User: How can a nanobody grip a site that mixes exposed hydrocarbon with charged groups that prefer water? The target is an AMP-binding enzyme C-terminal domain-containing protein from Burkholderiales.

Target sequence: MIEEPMHGHPAVALAAAVGRPDAHAGEVPAVYVQLRPGATATPAELQDWAQAHIVERAAWPKEVKILPTLPTTPVGKIFKPALTDMEIESVVQDEARSAGISLRSCSVLRDPQRGIVVRWAADQDDGALAQRLGRFTFQTERV

Starting nanobody, numbered sequentially: QVQLVESGGGLVQPGRSLRLSCAASGYIGSSSALAWYRQAPGKQRELVASIFNEDFKNYADSVKGRFTISRDNGKNTVYLQMNSLKPEDTAVYYCNVADGNYWGQGTQVTVSS

Folding the sequences together gives this model.
Amino acid sequence: MIEEPMHGHPAVALAAAVGRPDAHAGEVPAVYVQLRPGATATPAELQDWAQAHIVERAAWPKEVKILPTLPTTPVGKIFKPALTDMEIESVVQDEARSAGISLRSCSVLRDPQRGIVVRWAADQDDGALAQRLGRFTFQTERV
Amino acid sequence: QVQLVESGGGLVQPGRSLRLSCAASGYIGSSSALAWYRQAPGKQRELVASIFNEDFKNYADSVKGRFTISRDNGKNTVYLQMNSLKPEDTAVYYCNVADGNYWGQGTQVTVSS
Repeated sequence: MIEEPMHGHPAVALAAAVGRPDAHAGEVPAVYVQLRPGATATPAELQDWAQAHIVERAAWPKEVKILPTLPTTPVGKIFKPALTDMEIESVVQDEARSAGISLRSCSVLRDPQRGIVVRWAADQDDGALAQRLGRFTFQTERV
Repeated sequence: QVQLVESGGGLVQPGRSLRLSCAASGYIGSSSALAWYRQAPGKQRELVASIFNEDFKNYADSVKGRFTISRDNGKNTVYLQMNSLKPEDTAVYYCNVADGNYWGQGTQVTVSS
């Protein structure tokens, strides 16, 4: 639904769709792209392509991100958990910035019983970031 | 806003080694994609190496086995160890953080006898 239309773009070598945590919708689509060697395209161009070629508006990615290479397993399969971790960390950074808080560290753990757990540290935060992160479905731990 | 500063470039003889460093001024994320690119005079900028973490590294064919990318998240720094340098490696080397598309100003590497 998302990845197949993106592969139609002449500059795109690989595309992967993952979920981005969203405080309102729970999760929204995010797309990562690796360009063909020597090809050029902007995130805006790829987002326009997605809107032109993905019929269902609910599947339109919030943004398209370009990476030098997508993370792949030794057999060449895209390793989506790495991209999901990147999206989760991006959400945490966005929320910290909105709260005026500088993160010292952020990591994503996959706990068999709790699911995704985000561990984060900041020097100054009287609970503001923890409260903002409580709006998302992932668990958080301040370290 | 992240500022990136490359260092470690210089003039070396063929067969020698250099280690490039790229220090970031702000948090760049333990899951961020980091890369080294290079640009020789009159040529297009090309990807040299990229890293998500120690399990997900990629290299240009021309540098495989000679160059190693690594990162130290505690220091917000990415490294490029360049061994067995060749004249063809002569270029300005740039550090890149893919998320946000941040670039350093570059460090010159010259390999000449």

Model: It has to cover nonpolar surface while giving buried polar groups new partners. Initially, its CDR1 meets the target's helix around Glu89 and strand around Cys106, while CDR2 lies on the target's Pro68–Thr72 loop. All structures and binding changes here are computed, with no measurement to confirm them.

User: Each trial modifies the incumbent, the best design so far. Is Y27S with S32Y likely to hurt binding?

Model: Yes, badly, by prediction. In CDR1, Tyr27 lies against the target's Gln93 and Arg104–Cys106 and hydrogen-bonds to Glu89. Serine reaches only Gln93 and Leu103, and the binder's new Tyr32 merely grazes the helix, apparently too little to compensate.

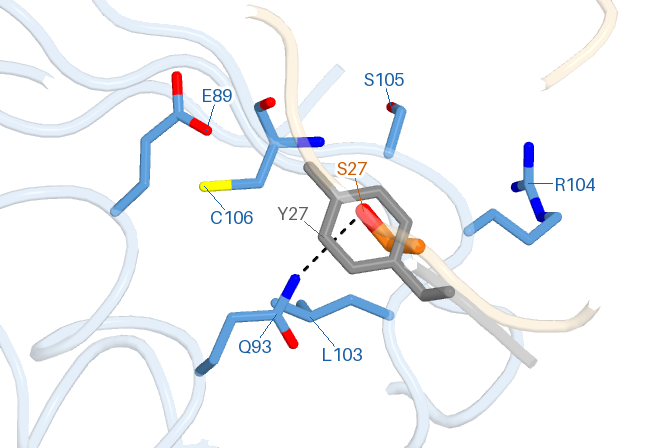
Y27S near target Glu89, Gln93 and Leu103–Cys106, with the old side chain gray, the new orange and target residues blue. In every panel, a dashed line is a polar contact in that particular model; some don't hold up in repeat predictions, and the text doesn't count them.

User: Do Y27L and F52D make the binder less effective?

Model: Yes, far less, the prediction says. No reliable pose emerges, so the cause is uncertain. Both rings go, and CDR2's Phe52 covers target Leu67, Pro71, Leu83 and Met86, probably poor surroundings for a charge.

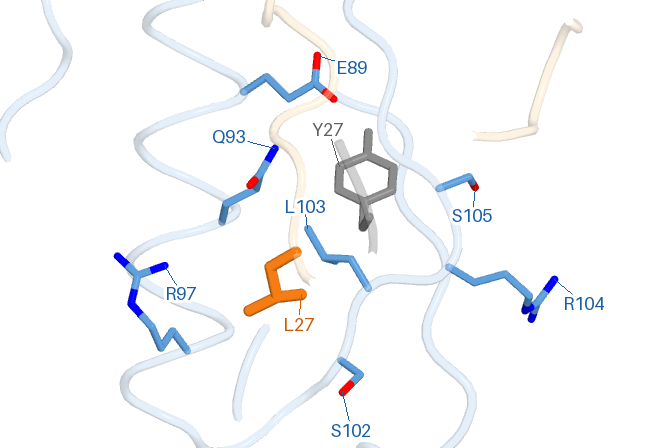
Y27L overlaid on the earlier pose, near target Gln93 and Arg104.

User: Is S30N with A98R enhancing, neutral or detrimental?

Model: Detrimental, as modelled. Asn30 keeps serine's hydrogen bonds to target Glu89 and Cys106. In CDR3, Arg98 bonds to target Gln93 but abandons alanine's packing on Leu67 and Pro68, possibly a poor trade.

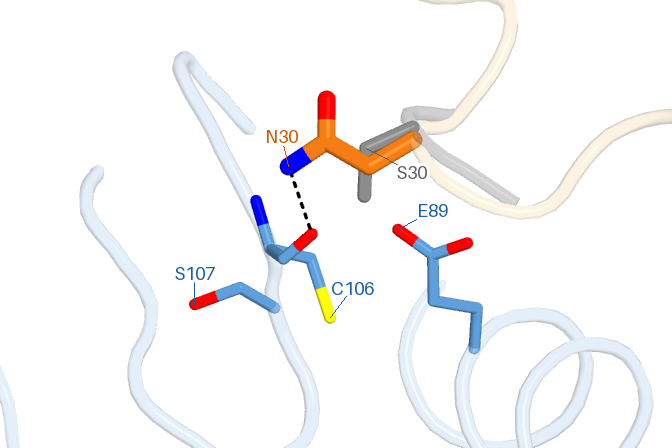
S30N beside target Glu89, Cys106 and Ser107.

User: Would G29R with F56M beat the incumbent?

Model: Probably not; it is predicted to fall short. Arg29 adds packing along the target's helix, but the binder's Tyr27 loses its hold on Glu89. In CDR2, Phe56 covers target Pro71, Thr72 and Phe79, while methionine keeps only Phe79.

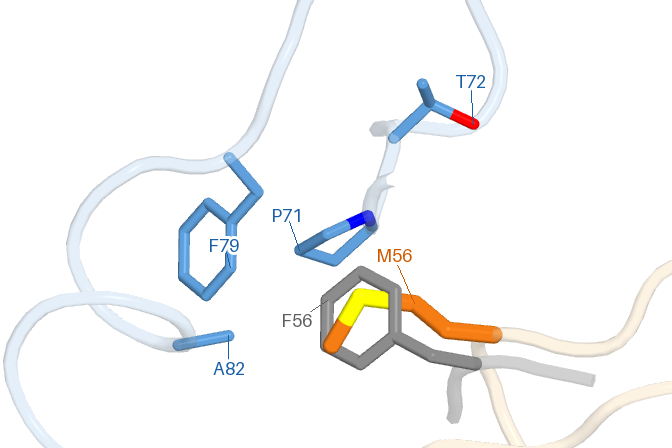
F56M near target Pro71, Thr72 and Phe79.

User: How would you sum up S31M with F56K?

Model: A steep predicted decline. Methionine keeps Ser31's backbone bond to target Glu89 but loses the side-chain one. Lys56 only brushes target Thr72, giving up the ring's nonpolar packing.

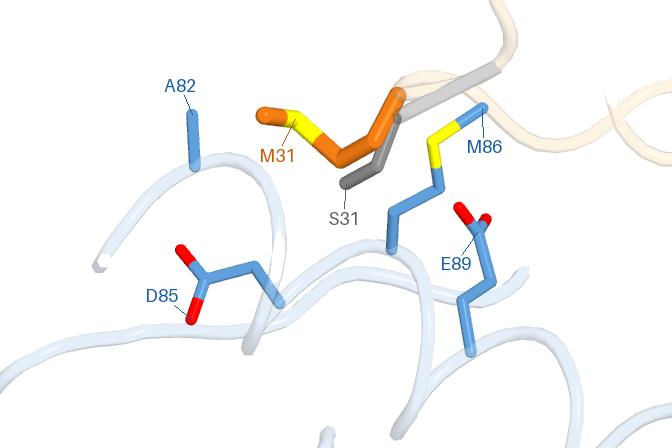
S31M beside target Asp85, Met86 and Glu89.

User: Is G29P with S31G likely to hurt?

Model: Yes, it is expected to. Pro29 settles against target Glu89, but Gly31 loses serine's hydroxyl bond to that residue and its packing on Asp85 and Met86. Proline may also constrain the loop.

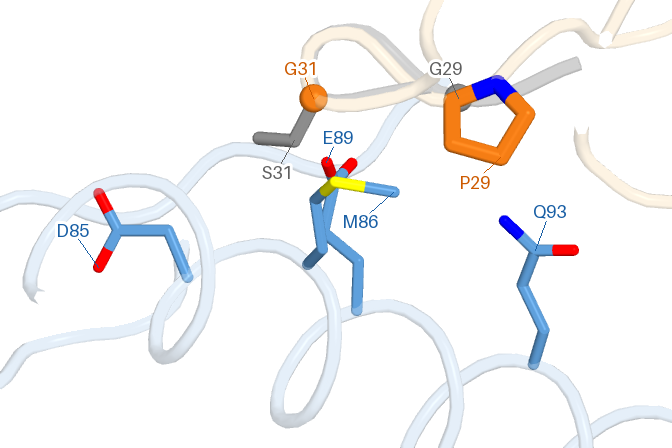
S31G and G29P near target Asp85, Met86 and Glu89.

User: Do S31R and F56M make it less effective?

Model: Yes, in the model. Arg31 trades serine's side-chain bond with target Glu89 for a salt bridge to Asp85 and a bond to Val108's backbone. Met56 loses target Thr72. An exposed salt bridge may not repay those losses.

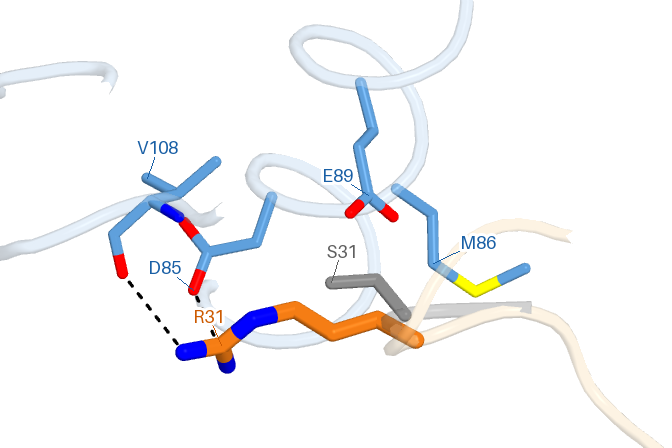
S31R among target Asp85, Glu89 and Val108.

User: How would you classify N53P with E54L?

Model: Enhancing, by prediction, so both replacements carry forward. Neither original CDR2 residue has a lasting contact. Now Pro53 rests on target Ala82, Asp85 and Met86, and Leu54 on Phe79 and Pro81. Covering this mostly nonpolar surface plausibly explains the gain, although CDR1 also shifts, adding backbone bonds to target Glu89 and Cys106.

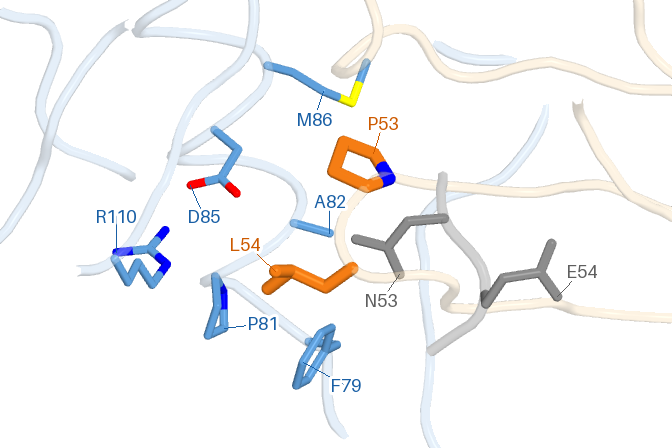
E54L and N53P near target Phe79, Pro81 and Met86, with the old binder overlaid on the new pose.

User: Would G29L with S31R outdo this incumbent?

Model: No, it is predicted to fall far short. Both positions lose their hydrogen bonds to target Glu89, and the binder's Ser30 loses its backbone pairing with Cys106. Arg31 forms no salt bridge this time. The bulkier pair seems to unseat CDR1.

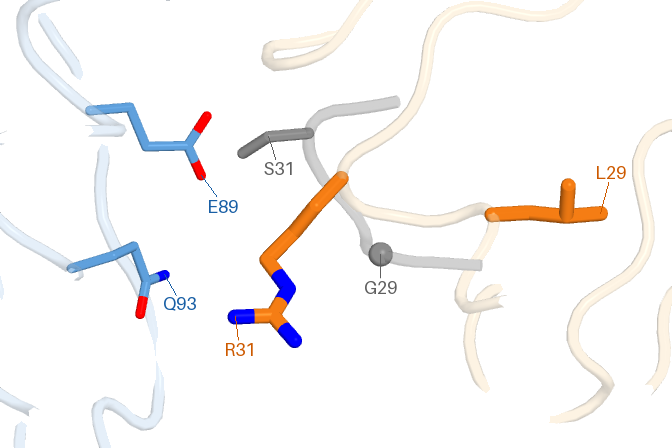
S31R and G29L near target Glu89 and Gln93, with the old binder overlaid on the new pose.

User: What is the consequence of Y27F with F52I?

Model: A predicted decline. Phe27 keeps tyrosine's packing on target Gln93 and Leu103–Cys106 but cannot hydrogen-bond to Glu89. Phe52 spans target Thr69, Leu70 and Pro71, whereas isoleucine reaches only Pro71. Either loss could matter.

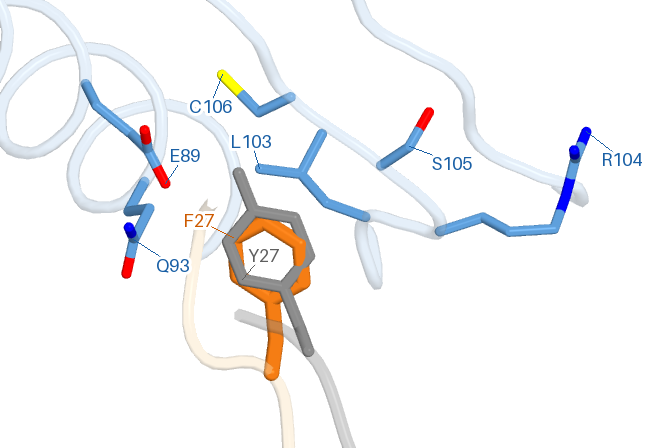
Y27F near target Glu89, Gln93 and Leu103–Cys106.

User: Is P53R with A98Q likely to hurt?

Model: Yes, severely, as computed. Arg53 exchanges proline's packing on the helix for a salt bridge to target Asp85, but approaches Arg110, which probably repels it. Gln98 gains some packing on target Pro68, which alanine only grazes.

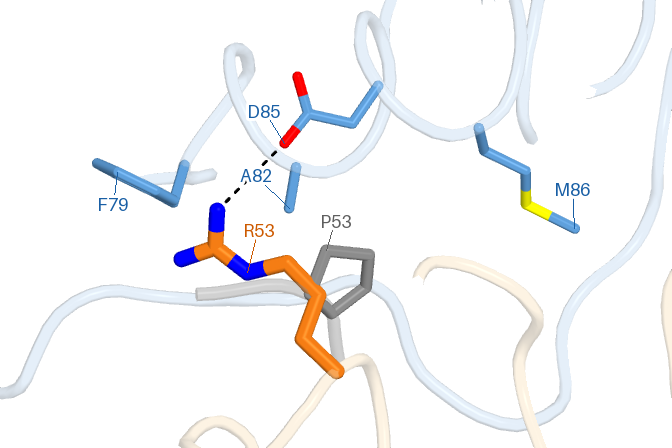
P53R near target Ala82, Asp85 and Met86.

User: Do A33S and F52S make it less effective?

Model: Yes, a large drop is predicted, with no dependable pose to explain it. Ala33 in CDR1 touches target Met86 and Phe52 covers Thr69–Pro71, so two serines plausibly remove needed nonpolar packing.

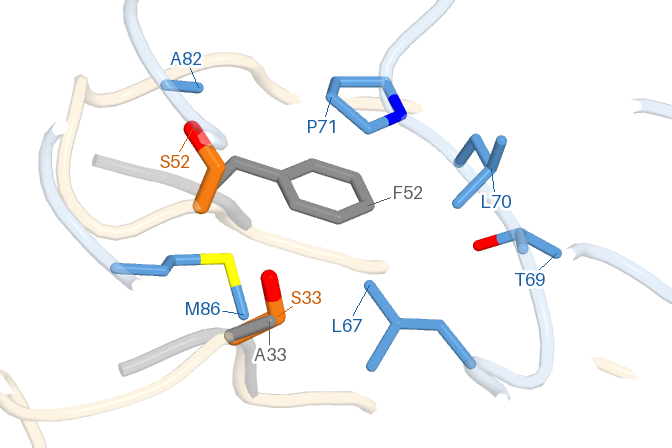
F52S and A33S overlaid on the earlier pose, near target Pro71 and Met86.

User: Enhancing, neutral or detrimental: Y27F with F56I?

Model: Enhancing, as modelled, and both enter the incumbent. Phe27 again keeps its packing, and Ile56 holds target Pro71 and Phe79 while releasing Thr72 and Thr73. The binder's Asn58 gains a hydrogen bond to Thr72, and its Ser32 gains one to Glu89 as Gly29 and Ser31 each lose one. Tyr27's hydroxyl thus looks dispensable, casting suspicion on F52I in the earlier pairing.

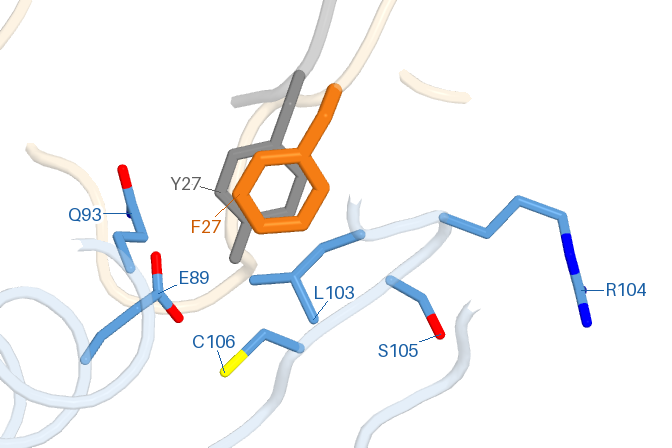
Y27F against target Gln93 and Leu103–Cys106.

User: Would L54G with I56F beat the incumbent?

Model: No, it is expected to trail badly. Glycine surrenders leucine's packing on target Phe79, Pro81 and Arg110. Phe56 regains target Thr72 and Thr73, and since earlier incumbents tolerate that ring, losing leucine is the likelier main cause.

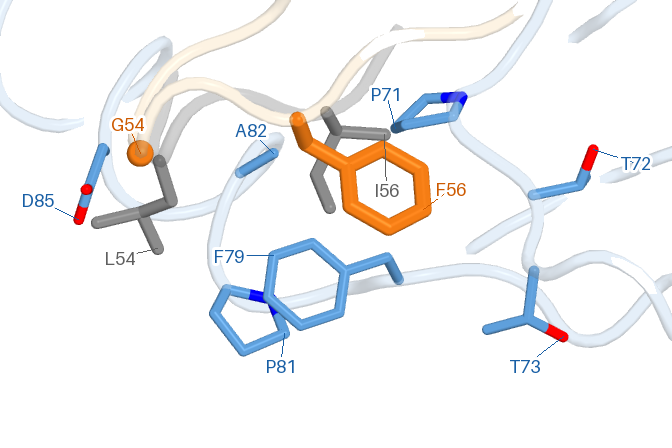
I56F and L54G near target Pro71, Phe79 and Pro81.

User: How would you sum up L54F with I56D?

Model: A decline, by prediction. Phe54 extends leucine's contacts to target Ala82 and Asp85. Asp56 bonds to the backbone of target Thr72 but leaves Phe79, and the binder's Asn58 loses its own bond to that backbone. Putting a charge beside Pro71 may outweigh the extra packing.

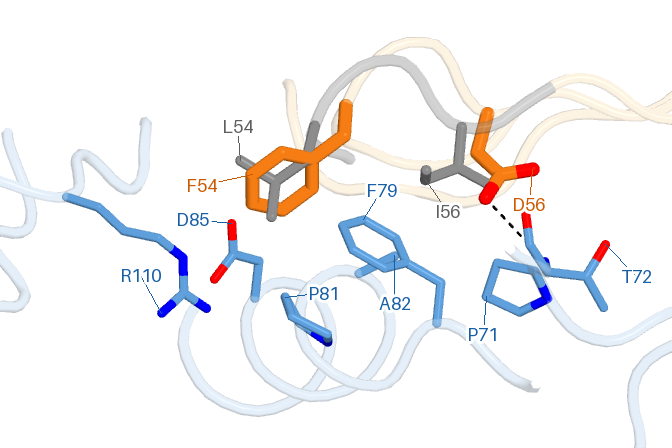
L54F and I56D near target Pro71, Thr72 and Phe79.

User: Is F52L with A98F likely to hurt?

Model: Yes, the prediction says so. Phe98 reaches target Lys65–Leu67 and Met86, well beyond alanine's range. But Leu52 keeps only Pro71, dropping Leu70, and the binder's Asn58 loses its bonds to Thr72. New CDR3 packing apparently cannot offset a looser CDR2.

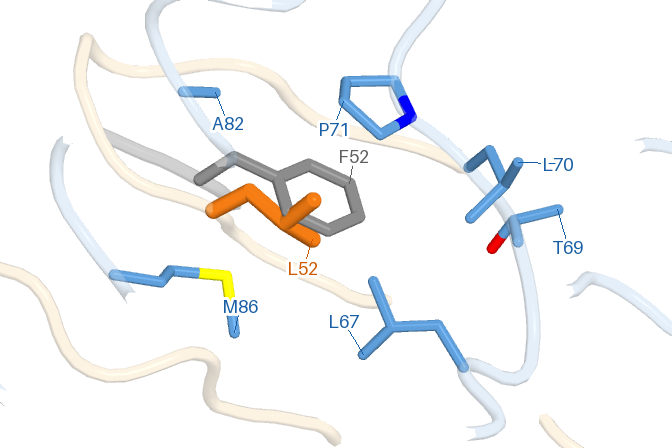
F52L beside target Leu70 and Pro71.

User: Do S32L and P53F make it less effective?

Model: Yes, much less, by prediction, and the pose is too uncertain to show why. Leucine cannot replace Ser32's bond to target Glu89, and phenylalanine may be too bulky for proline's place against the helix.

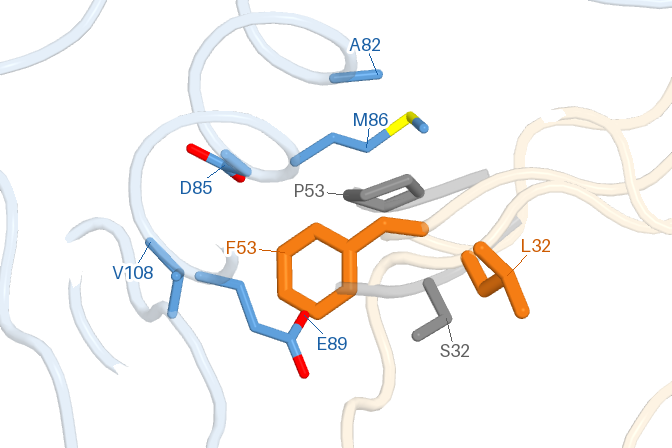
P53F and S32L near target Asp85, Met86 and Glu89.

User: How would you classify S30G with A33V?

Model: Enhancing, as computed, so both are kept. Gly30 loses serine's side-chain contacts with target Cys106 and Ser107 but retains the backbone bonds to Glu89 and Cys106. Val33 touches target Met86, as alanine does, perhaps more snugly. The binder's Ser31 takes over Ser32's bond to Glu89. These contacts do not clearly explain the gain.

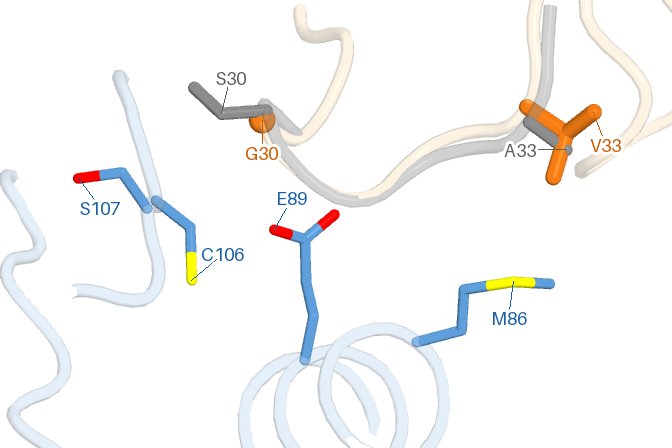
S30G and A33V near target Met86, Glu89 and Cys106.

User: Which design is best overall?

Model: The one carrying Y27F, S30G, A33V, N53P, E54L and F56I. It has a confidently modelled interface and is predicted to bind far better than the start.

Final sequence: QVQLVESGGGLVQPGRSLRLSCAASGFIGGSSVLAWYRQAPGKQRELVASIFPLDIKNYADSVKGRFTISRDNGKNTVYLQMNSLKPEDTAVYYCNVADGNYWGQGTQVTVSS

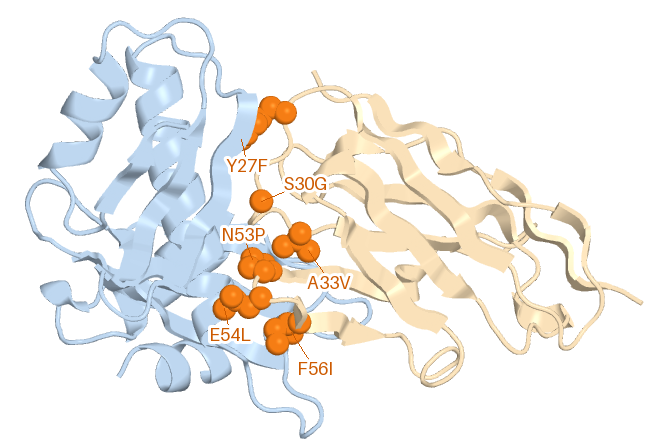
The final complex, with the target pale blue, the binder pale orange and side chains that differ from the start as orange spheres.

User: What does this target want from a binder?

Model: The predictions favor nonpolar packing supported by a few hydrogen bonds, though paired replacements leave individual credit uncertain.

In CDR1, they favor an aromatic ring at 27 against target Gln93 and Leu103–Cys106. Small residues at 29–32 suit the approach to target Glu89 and Cys106, with Gly30 bonding through its backbone and Ser31 also through its hydroxyl. Valine at 33 suits target Met86.

In CDR2, they favor phenylalanine at 52 on target Leu70 and Pro71, and compact proline at 53 against the helix. Leucine at 54 and isoleucine at 56 flank target Phe79, while Asn58 hydrogen-bonds to the Thr69–Thr72 loop.

They disfavor removing the rings at 27 or 52, crowding 29–32, stripping the side chain from 54, and placing charges at 52, 53 or 56. Even a salt bridge to target Asp85 fails to rescue any variant that forms one.